The target was a bacterial methylated-DNA–protein-cysteine methyltransferase, a DNA repair protein, or possibly one domain of it: MNFIRGKVVYNLPVGDVLILSDGIFLKKLVFLNYEKVNFHYIENDCQILKKAEEFLINYFEKKIWYQFEFIDYNSLNPILKKTLKIPFGKFLYYSDFSKFPRYVGKILSLNVIPIFVPCHRVISKSGIGGYTPSIEIKKILLKHESIISF

The starting design was an 87-residue minibinder: MEFKKTAKDLGLTEERYEKVRKAWIKKLKDVSEEDANIILELAEVFVLQTVKYGGDKSDDDFVEKSKDVVNLGIEDLKDAKAKAAKQ

Backbone model:
């Protein structure tokens, strides 16, 4: 069994972020200003976490987003997989996924590696929709991608 | 209504699945059998995904999340039927 490795990326527009890997895939992203860490991990800057940090810096500083190499794509549910096809600066509505848009939102809330799997790019026709752990993060991401203008 | 998945299929203990099924039956008792089967299929997918991605929950927390998805399915189906009736 692989140990869970973790690293904090400091001073992002969304605050400090904990990223976690099992040594094979990126496994979790935690928004530290909004969520509690209720699990143990080893502080270790493995190659996957170095590349994940680089991804986050490129995303926020250079507006570069790409399909991150170390995602377990075969384990993603179809709704989350569909979000990977939404380009930077583009969006879909919940109702574009299914006749059951509230259900779609519930499935999207299970995303454990936000930003890397861009569930924030799914919005409501009546507004930006919800976001776990906080809608403030979604506003920051959508503004960063110029999908909304505040 | 028709439960197509077993506790093993969903990655649940028999005890937890029984609690989930009881809650679903109660929520769906006033819904037509056709509508209940549609909503149950969605709810079973959500449970499977929650087990896969959602981390550990107490039985009470898990059951409450599973009830929420059924409620949301009911509301989505109401909206879809209302939209179709306006055509």
């Amino acid at each position: 069994m692989n140990f869970i490795r973790g690293k904090v990326v400091y001073n992002l527009p969304v605050g400090d972020v904990l990223i976690l890997s099992d040594g094979i895939f990126l496994k979790k992203l935690v928004f530290l200003n909004y969520e509690k860490v209720n699990f143990h991990y080893i502080e270790n800057d493995c190659q996957i976490l170095k590349k994940a940090e680089e991804f986050l810096i490129n995303y926020f500083e250079k507006k570069i987003w790409y399909q991150f190499e170390f995602i377990d794509y075969n384990s993603l549910n179809p709704i989350l997989k569909k979000t990977l096809k939404i380009p930077f600066g583009k969006f879909l509505y919940y109702s574009d996924f299914s006749k059951f848009p509230r259900y779609v939102g519930k499935i999207l809330s299970l995303n454990v590696i936000p930003i890397f799997v861009p569930c924030h790019r799914v919005i409501s026709k009546s507004g930006i929709g919800g976001y776990t752990p906080s809608i403030e993060i979604k506003k920051i991401l959508l503004k960063h991608e110029s999908i909304i203008s505040f | 209504m028709e439960f197509k998945k077993t506790a093993k299929d969903l990655g649940l203990t028999e005890e937890r699945y029984e609690k989930v099924r009881k809650a679903w039956i109660k929520k769906l008792k006033d819904v037509s059998e056709e509508d209940a089967n549609i909503i149950l299929e969605l709810a079973e997918v959500f449970v499977l995904q929650t087990v896969k991605y959602g981390g550990d929950k107490s039985d009470d927390d898990f059951v409450e999340k599973s009830k929420d998805v059924v409620n949301l399915g009911i509301e989505d189906l109401k909206d879809a039927k209302a939209k179709a009736a306006k055509q």

The site combined a helical stretch of the target, bearing P101, R102, Y103, K106, I107 and L110, with loop residue F100 and a patch around S75 and N77. The binder met it with helices 2 and 3.

All structures here were computed, and every verdict on binding is a prediction from a modeled interface, not a measurement. Each candidate was compared with its parent, the best design up to that point. Mutations always refer to the binder.

## Candidate 1: F46A, Q49Y, L72K

In helix 2, F46 lay against the target's K106, I107 and L110, and Q49 hydrogen-bonded to its N77. In helix 3, L72 rested on the target's R102 and K106. The candidate was a far poorer predicted binder, with no reliable placement. Alanine probably left a hydrophobic gap, and lysine may have been repelled by the basic pair.

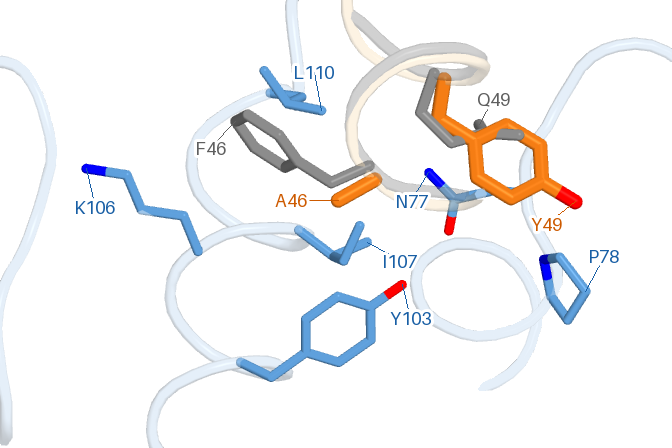
Q49Y and F46A overlaid on the parent's pose near target N77, K106, I107 and L110, with old side chains gray, new ones orange and target residues blue. In every panel, a dashed line is a polar contact in that particular model; a bond that most other predictions lack is treated as absent in the text.

## Candidate 2: Q49S, D76R

Q49 was the partner of the target's N77. D76, in helix 3, touched target residues F100 to R102, formed a salt bridge with R102 and hydrogen-bonded to the backbone of R102 and Y103. These mutations were predicted to be strongly deleterious, and the pose became uncertain. Arginine cannot accept backbone hydrogen bonds as aspartate does, and it would face a like charge.

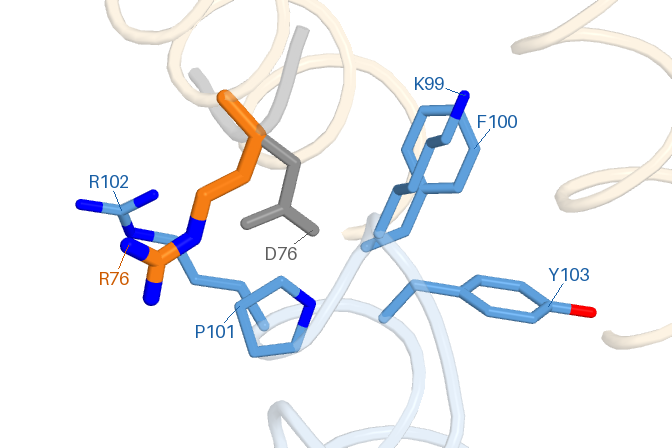
D76R overlaid on the parent's pose beside target F100, R102 and Y103.

## Candidate 3: V45I, F46N, S66T

V45 grazed the target's Y103, F46 covered its K106, I107 and L110, and S66 had no lasting contact. Predicted binding was much poorer. I45 reached target N77, P78 and I107, but N46 only brushed the phenylalanine's partners, and the binder's L42 left target F100. A small polar amide probably suited that greasy patch badly.

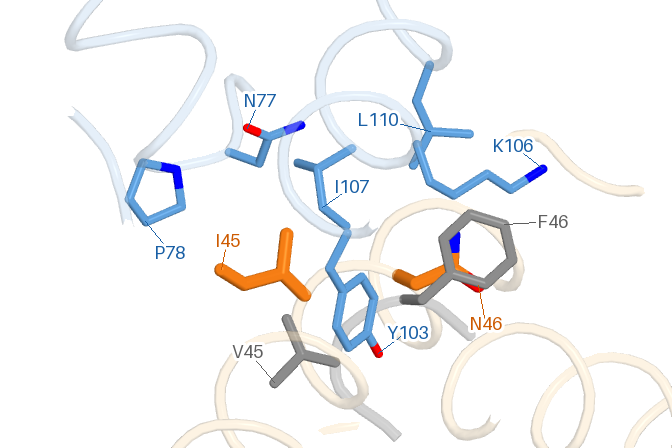
F46N and V45I with target N77, P78, K106, I107 and L110.

## Candidate 4: L42V, L77V

Both leucines leaned on the target's F100, and L42, in helix 2, also met Y103 through packing and a backbone hydrogen bond. The result was a far poorer predicted binder that could not be placed with confidence. Valine is shorter and less at home in a helix, so it may have failed to reach the aromatic rings.

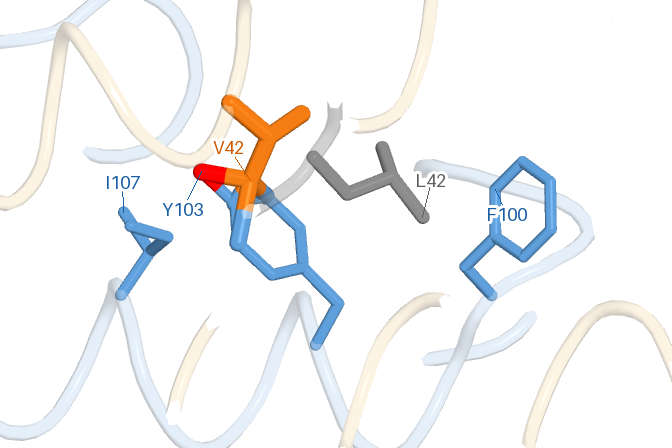
L42V near target F100, Y103 and I107.

## Candidate 5: Q49E, A80V

Q49 hydrogen-bonded to the target's N77, while A80, in helix 3, made no consistent contact. This pair was predicted to be beneficial, and the candidate became the parent. E49 kept the bond, and V80 reached target K99 and F100, although the binder's I38 slipped off F100 and D76 off P101. Either added hydrophobic contact or negative charge near a basic surface could explain the gain.

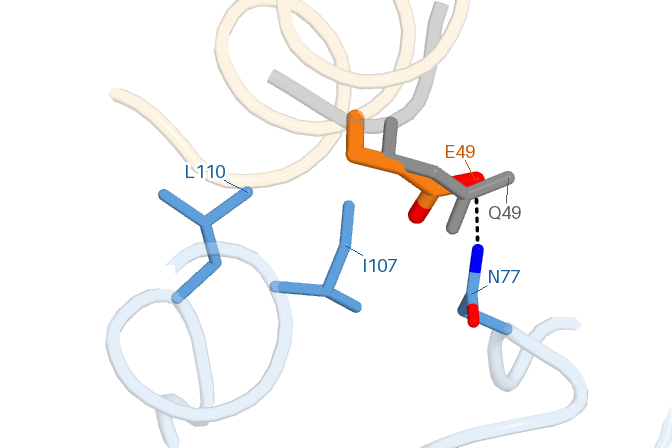
Q49E with target N77, I107 and L110.

## Candidate 6: T50F, V69E, V80Q

T50, in helix 2, skimmed the target's L110. In helix 3, V69 sat against target Y103 and K106, and V80 against K99 and F100. The combination was predicted to be highly deleterious, and the binder shifted. F50 found no stable partner. E69 formed a salt bridge with K106, and Q80 hydrogen-bonded to the backbone of K99, but these polar links apparently could not replace the nonpolar packing.

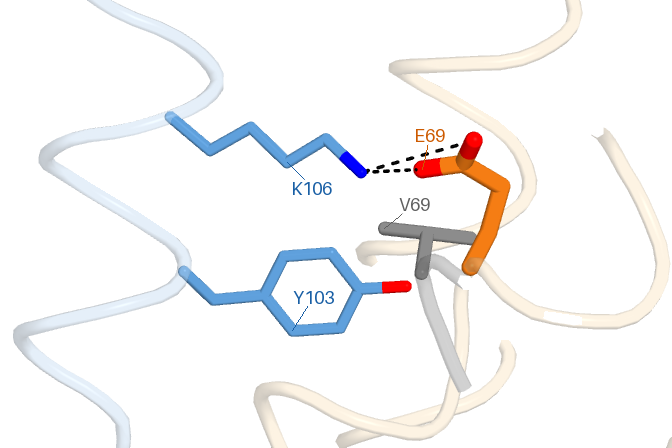
V69E near target Y103 and K106, with the parent overlaid on the new pose.

## Candidate 7: V31L, Y53A

V31 lay in a loop clear of the target. Y53, in helix 2, hydrogen-bonded to the backbone of target S75 and touched V112. The candidate was a better predicted binder, and both mutations were carried forward. L31 stayed clear, and A53 only grazed target L110 and V112. The contacts do not explain the gain, but the tyrosine was evidently dispensable.

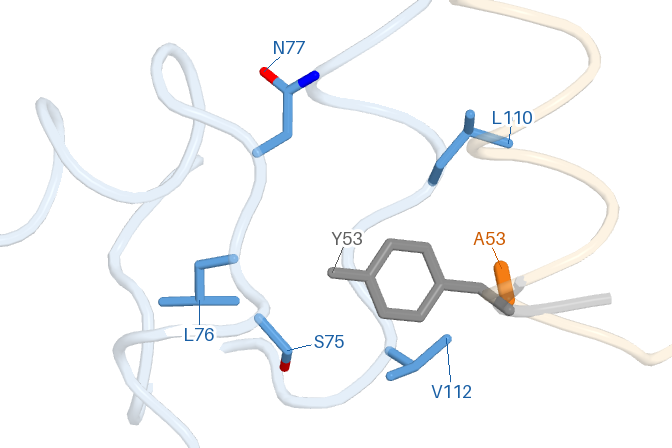
Y53A with target S75, N77, L110 and V112.

## Candidate 8: F46M, T50W

F46 spanned the target's K106, I107 and L110, and T50 lightly touched L110. Together the mutations were predicted to be strongly deleterious. M46 contacted Y103, K106 and I107, leaving L110 to W50. The binder's L42 lost its hydrogen bond to Y103, V69 left that ring, and D68 lost a salt bridge with K106. Tryptophan may have wedged the surfaces apart, or methionine filled the patch less well.

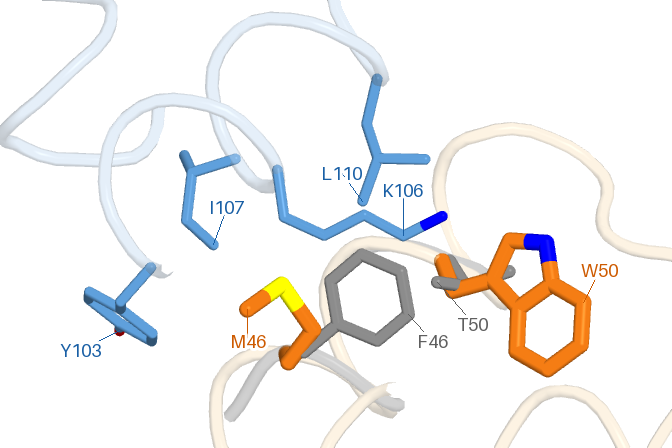
F46M and T50W against target Y103, K106, I107 and L110.

## Candidate 9: L42G, F46Y, E49Q

Along helix 2, L42 engaged the target's F100 and Y103, F46 its K106, I107 and L110, and E49 its N77. A much poorer predicted binder emerged, without a dependable pose. Glutamine at 49 had been compatible with the starting pose, so suspicion fell on the others. Glycine removes a side chain and loosens a helix, while tyrosine may have buried a hydroxyl.

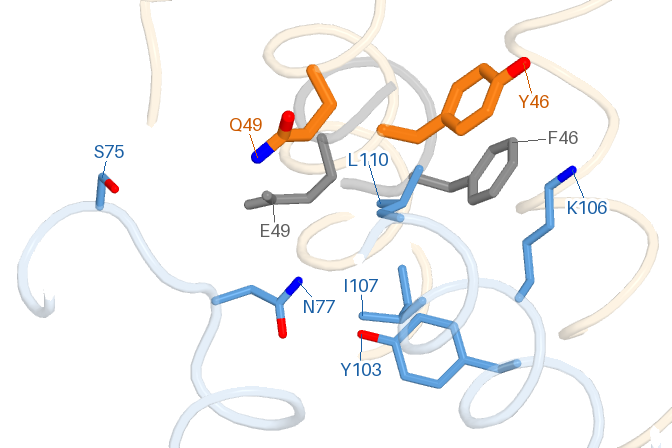
F46Y and E49Q near target N77, K106, I107 and L110.

## Candidate 10: K57E, L77F

K57 was a loop residue with no regular target partner, and L77, in helix 3, rested against the target's F100. The mutations were predicted to be deleterious. F77 still met F100, and E57 made no lasting contact. The ring may have fitted less well than leucine, though the contacts show no clear cause.

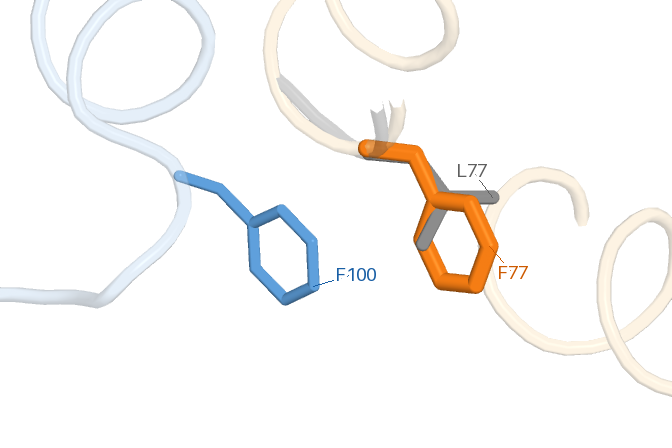
L77F beside target F100.

## Candidate 11: I38N, L42F, V45W

In helix 2, I38 and L42 both touched the target's F100, L42 also bonded to Y103, and V45 brushed N77 and Y103. This was a far poorer predicted binder, and its placement was unresolved. The large rings may have crowded Y103, while asparagine would have offered F100 little hydrophobic surface.

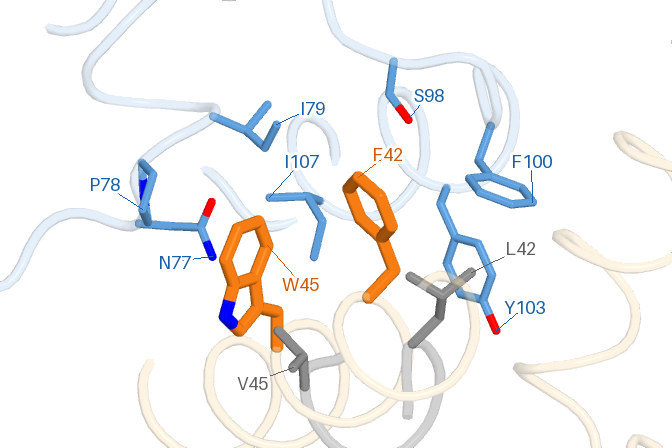
L42F and V45W near target N77, F100, Y103 and I107.

## Candidate 12: V69T, L77I

V69 contacted the target's Y103 and K106, and L77 its F100. Predicted binding was poorer. T69 kept Y103 but not K106, and I77 scarcely reached F100, although the binder's V80 picked up that contact. Even these conservative swaps seemed to thin the packing along helix 3.

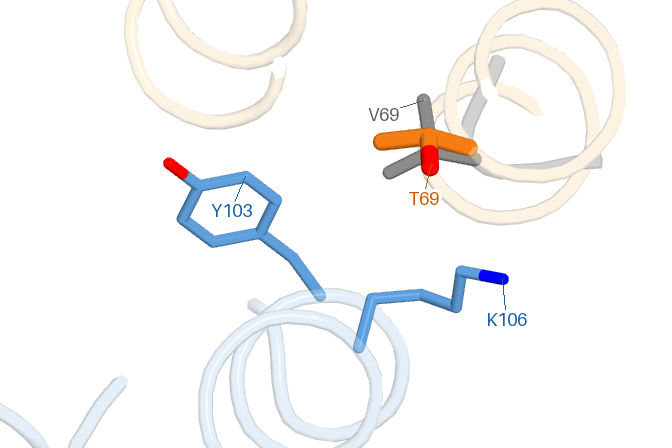
V69T with target Y103 and K106.

## Candidate 13: L10M, D60E

Neither L10, in a loop, nor D60, in helix 3, had a persistent target contact. The pair was predicted to be neutral, and the parent was retained. The new residues also stayed off the target, and their similar chemistry probably disturbed little.

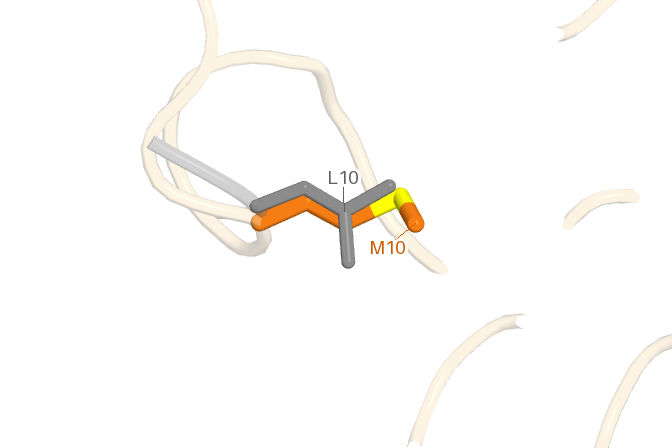
L10M, with no target residue near enough to be drawn.

## Candidate 14: S32P, T50A, L72A

S32 sat in a loop off the interface, T50 grazed the target's L110, and L72 lay across its R102 and K106. These mutations were predicted to be beneficial and passed into the new parent. A50 settled against L110, and A72 kept both partners, though the binder's D68 lost its salt bridge with K106. Small, helix-favoring alanines may have allowed a closer fit, or proline may have steadied the loop.

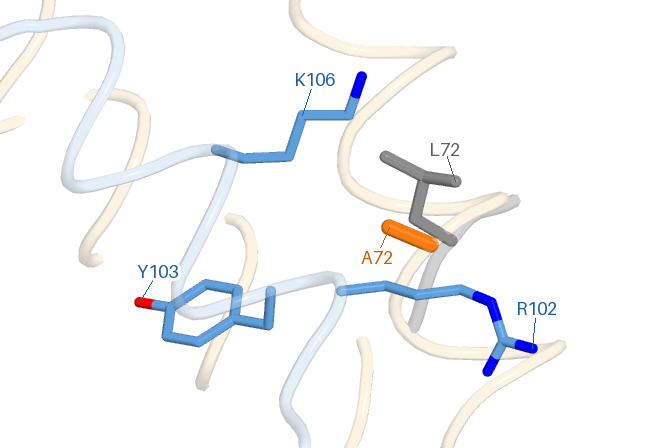
L72A against target R102, Y103 and K106.

## Candidate 15: V45M, D76S

V45 lightly touched the target's N77 and Y103, while D76 held its salt bridge with R102 and its bonds to the backbone of R102 and Y103. The candidate was a much poorer predicted binder. M45 only skimmed Y103, S76 retained just a contact with target F100, and the binder's L42 lost its hydrogen bond to Y103. Losing the carboxylate, which suited the exposed backbone amides of the target helix, was the likeliest cause.

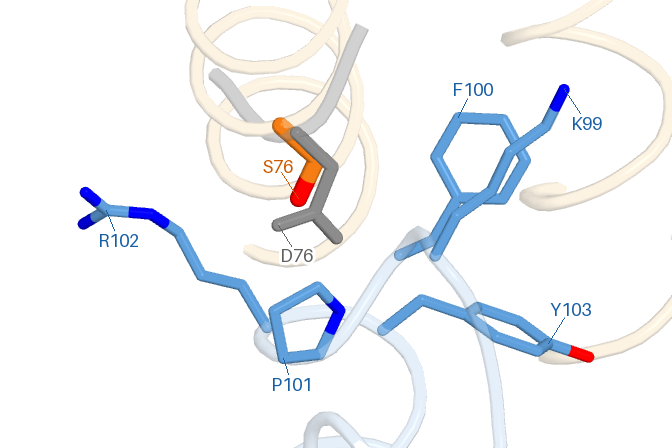
D76S with target F100, P101, R102 and Y103.

## Candidate 16: F46M, E49R, K52R

F46 covered the target's K106, I107 and L110, E49 bonded to its N77, and K52, also in helix 2, bonded to the backbone of its S75. The set was predicted to be severely deleterious, and the pose moved. M46 ended up by target N77, P78 and I79, R49 only brushed S75, and R52 had no firm partner. Losing both the ring and the acid may have let helix 2 slide.

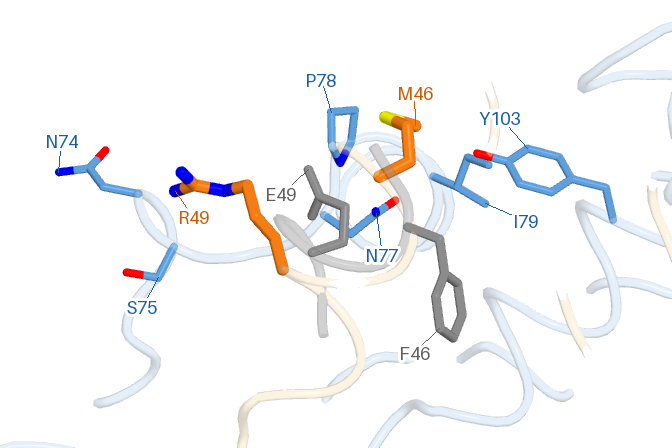
F46M and E49R near target S75, N77, P78 and I79, with the parent overlaid on the new pose.

## Candidate 17: E49K, K57L, A72K

E49 bonded to the target's N77, K57 grazed its N38, and A72 nestled against its R102 and K106. Predicted binding was far poorer, and no convincing pose emerged. Lysine at 72 again accompanied a large loss, consistent with repulsion by those basic residues, though reversing the charge at 49 could have mattered as much.

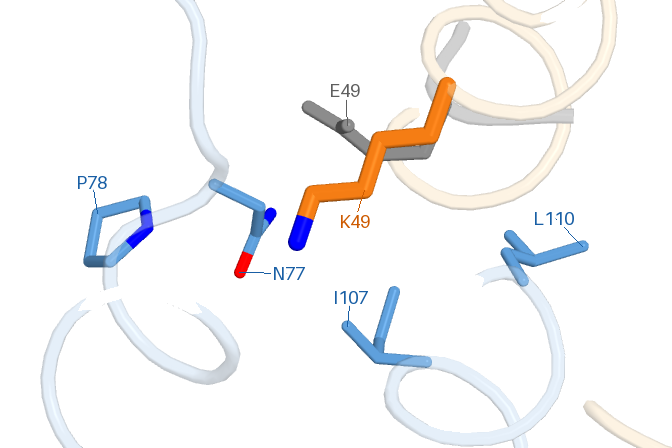
E49K overlaid on the parent's pose near target N77, I107 and L110.

## Candidate 18: E49D, G73R

E49 reached the target's N77, and G73, in helix 3, just touched its F100. The mutations were predicted to be strongly deleterious, leaving the pose in doubt. Aspartate kept the charge but may have been too short, and arginine may have lacked room where only glycine had been.

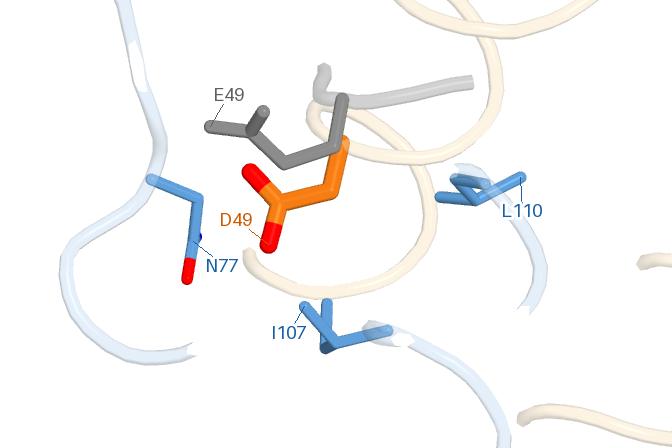
E49D overlaid on the parent's pose near target N77, I107 and L110.

## The best design and what the predictions favored

Candidate 14 was the best overall and a far better predicted binder than the start, with a confidently modeled interface. It carried V31L, S32P, Q49E, T50A, Y53A, L72A and A80V: MEFKKTAKDLGLTEERYEKVRKAWIKKLKDLPEEDANIILELAEVFVLEAVKAGGDKSDDDFVEKSKDVVNAGIEDLKDVKAKAAKQ

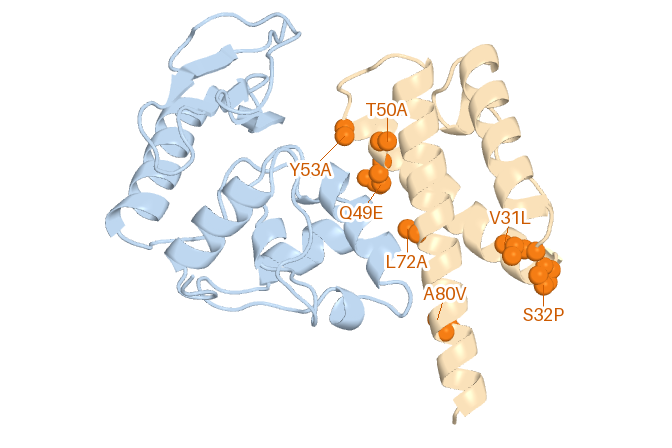
The final complex, with the target pale blue, the binder pale orange and side chains that differ from the start as orange spheres.

Mutations always came in groups, so the preference at any single position remains an inference. The predictions favored a closely fitted hydrophobic center: F46 over the target's K106, I107 and L110, leucines at 42 and 77 with I38 around its F100, and L42 and V69 against its Y103. V80 extended that surface to target K99.

Around this center they favored well-placed polar groups. Chief among these was D76, which engaged both the charge of the target's R102 and the backbone of its helix, with the binder's E75 and D79 also meeting R102. Glutamate at 49 suited the target's N77, and K52 bonded to the backbone of its S75. Small residues sufficed nearby, with alanine at 50, 53 and 72 and glycine at 73.

The predictions argued against designs that replaced F46, L42, L77 or D76, even conservatively in the hydrophobic cases, or that made 69 polar. They also disfavored those with added bulk at 45 or 50, or with positive charge at 49, 72, 73 or 76, facing a site already rich in lysine and arginine.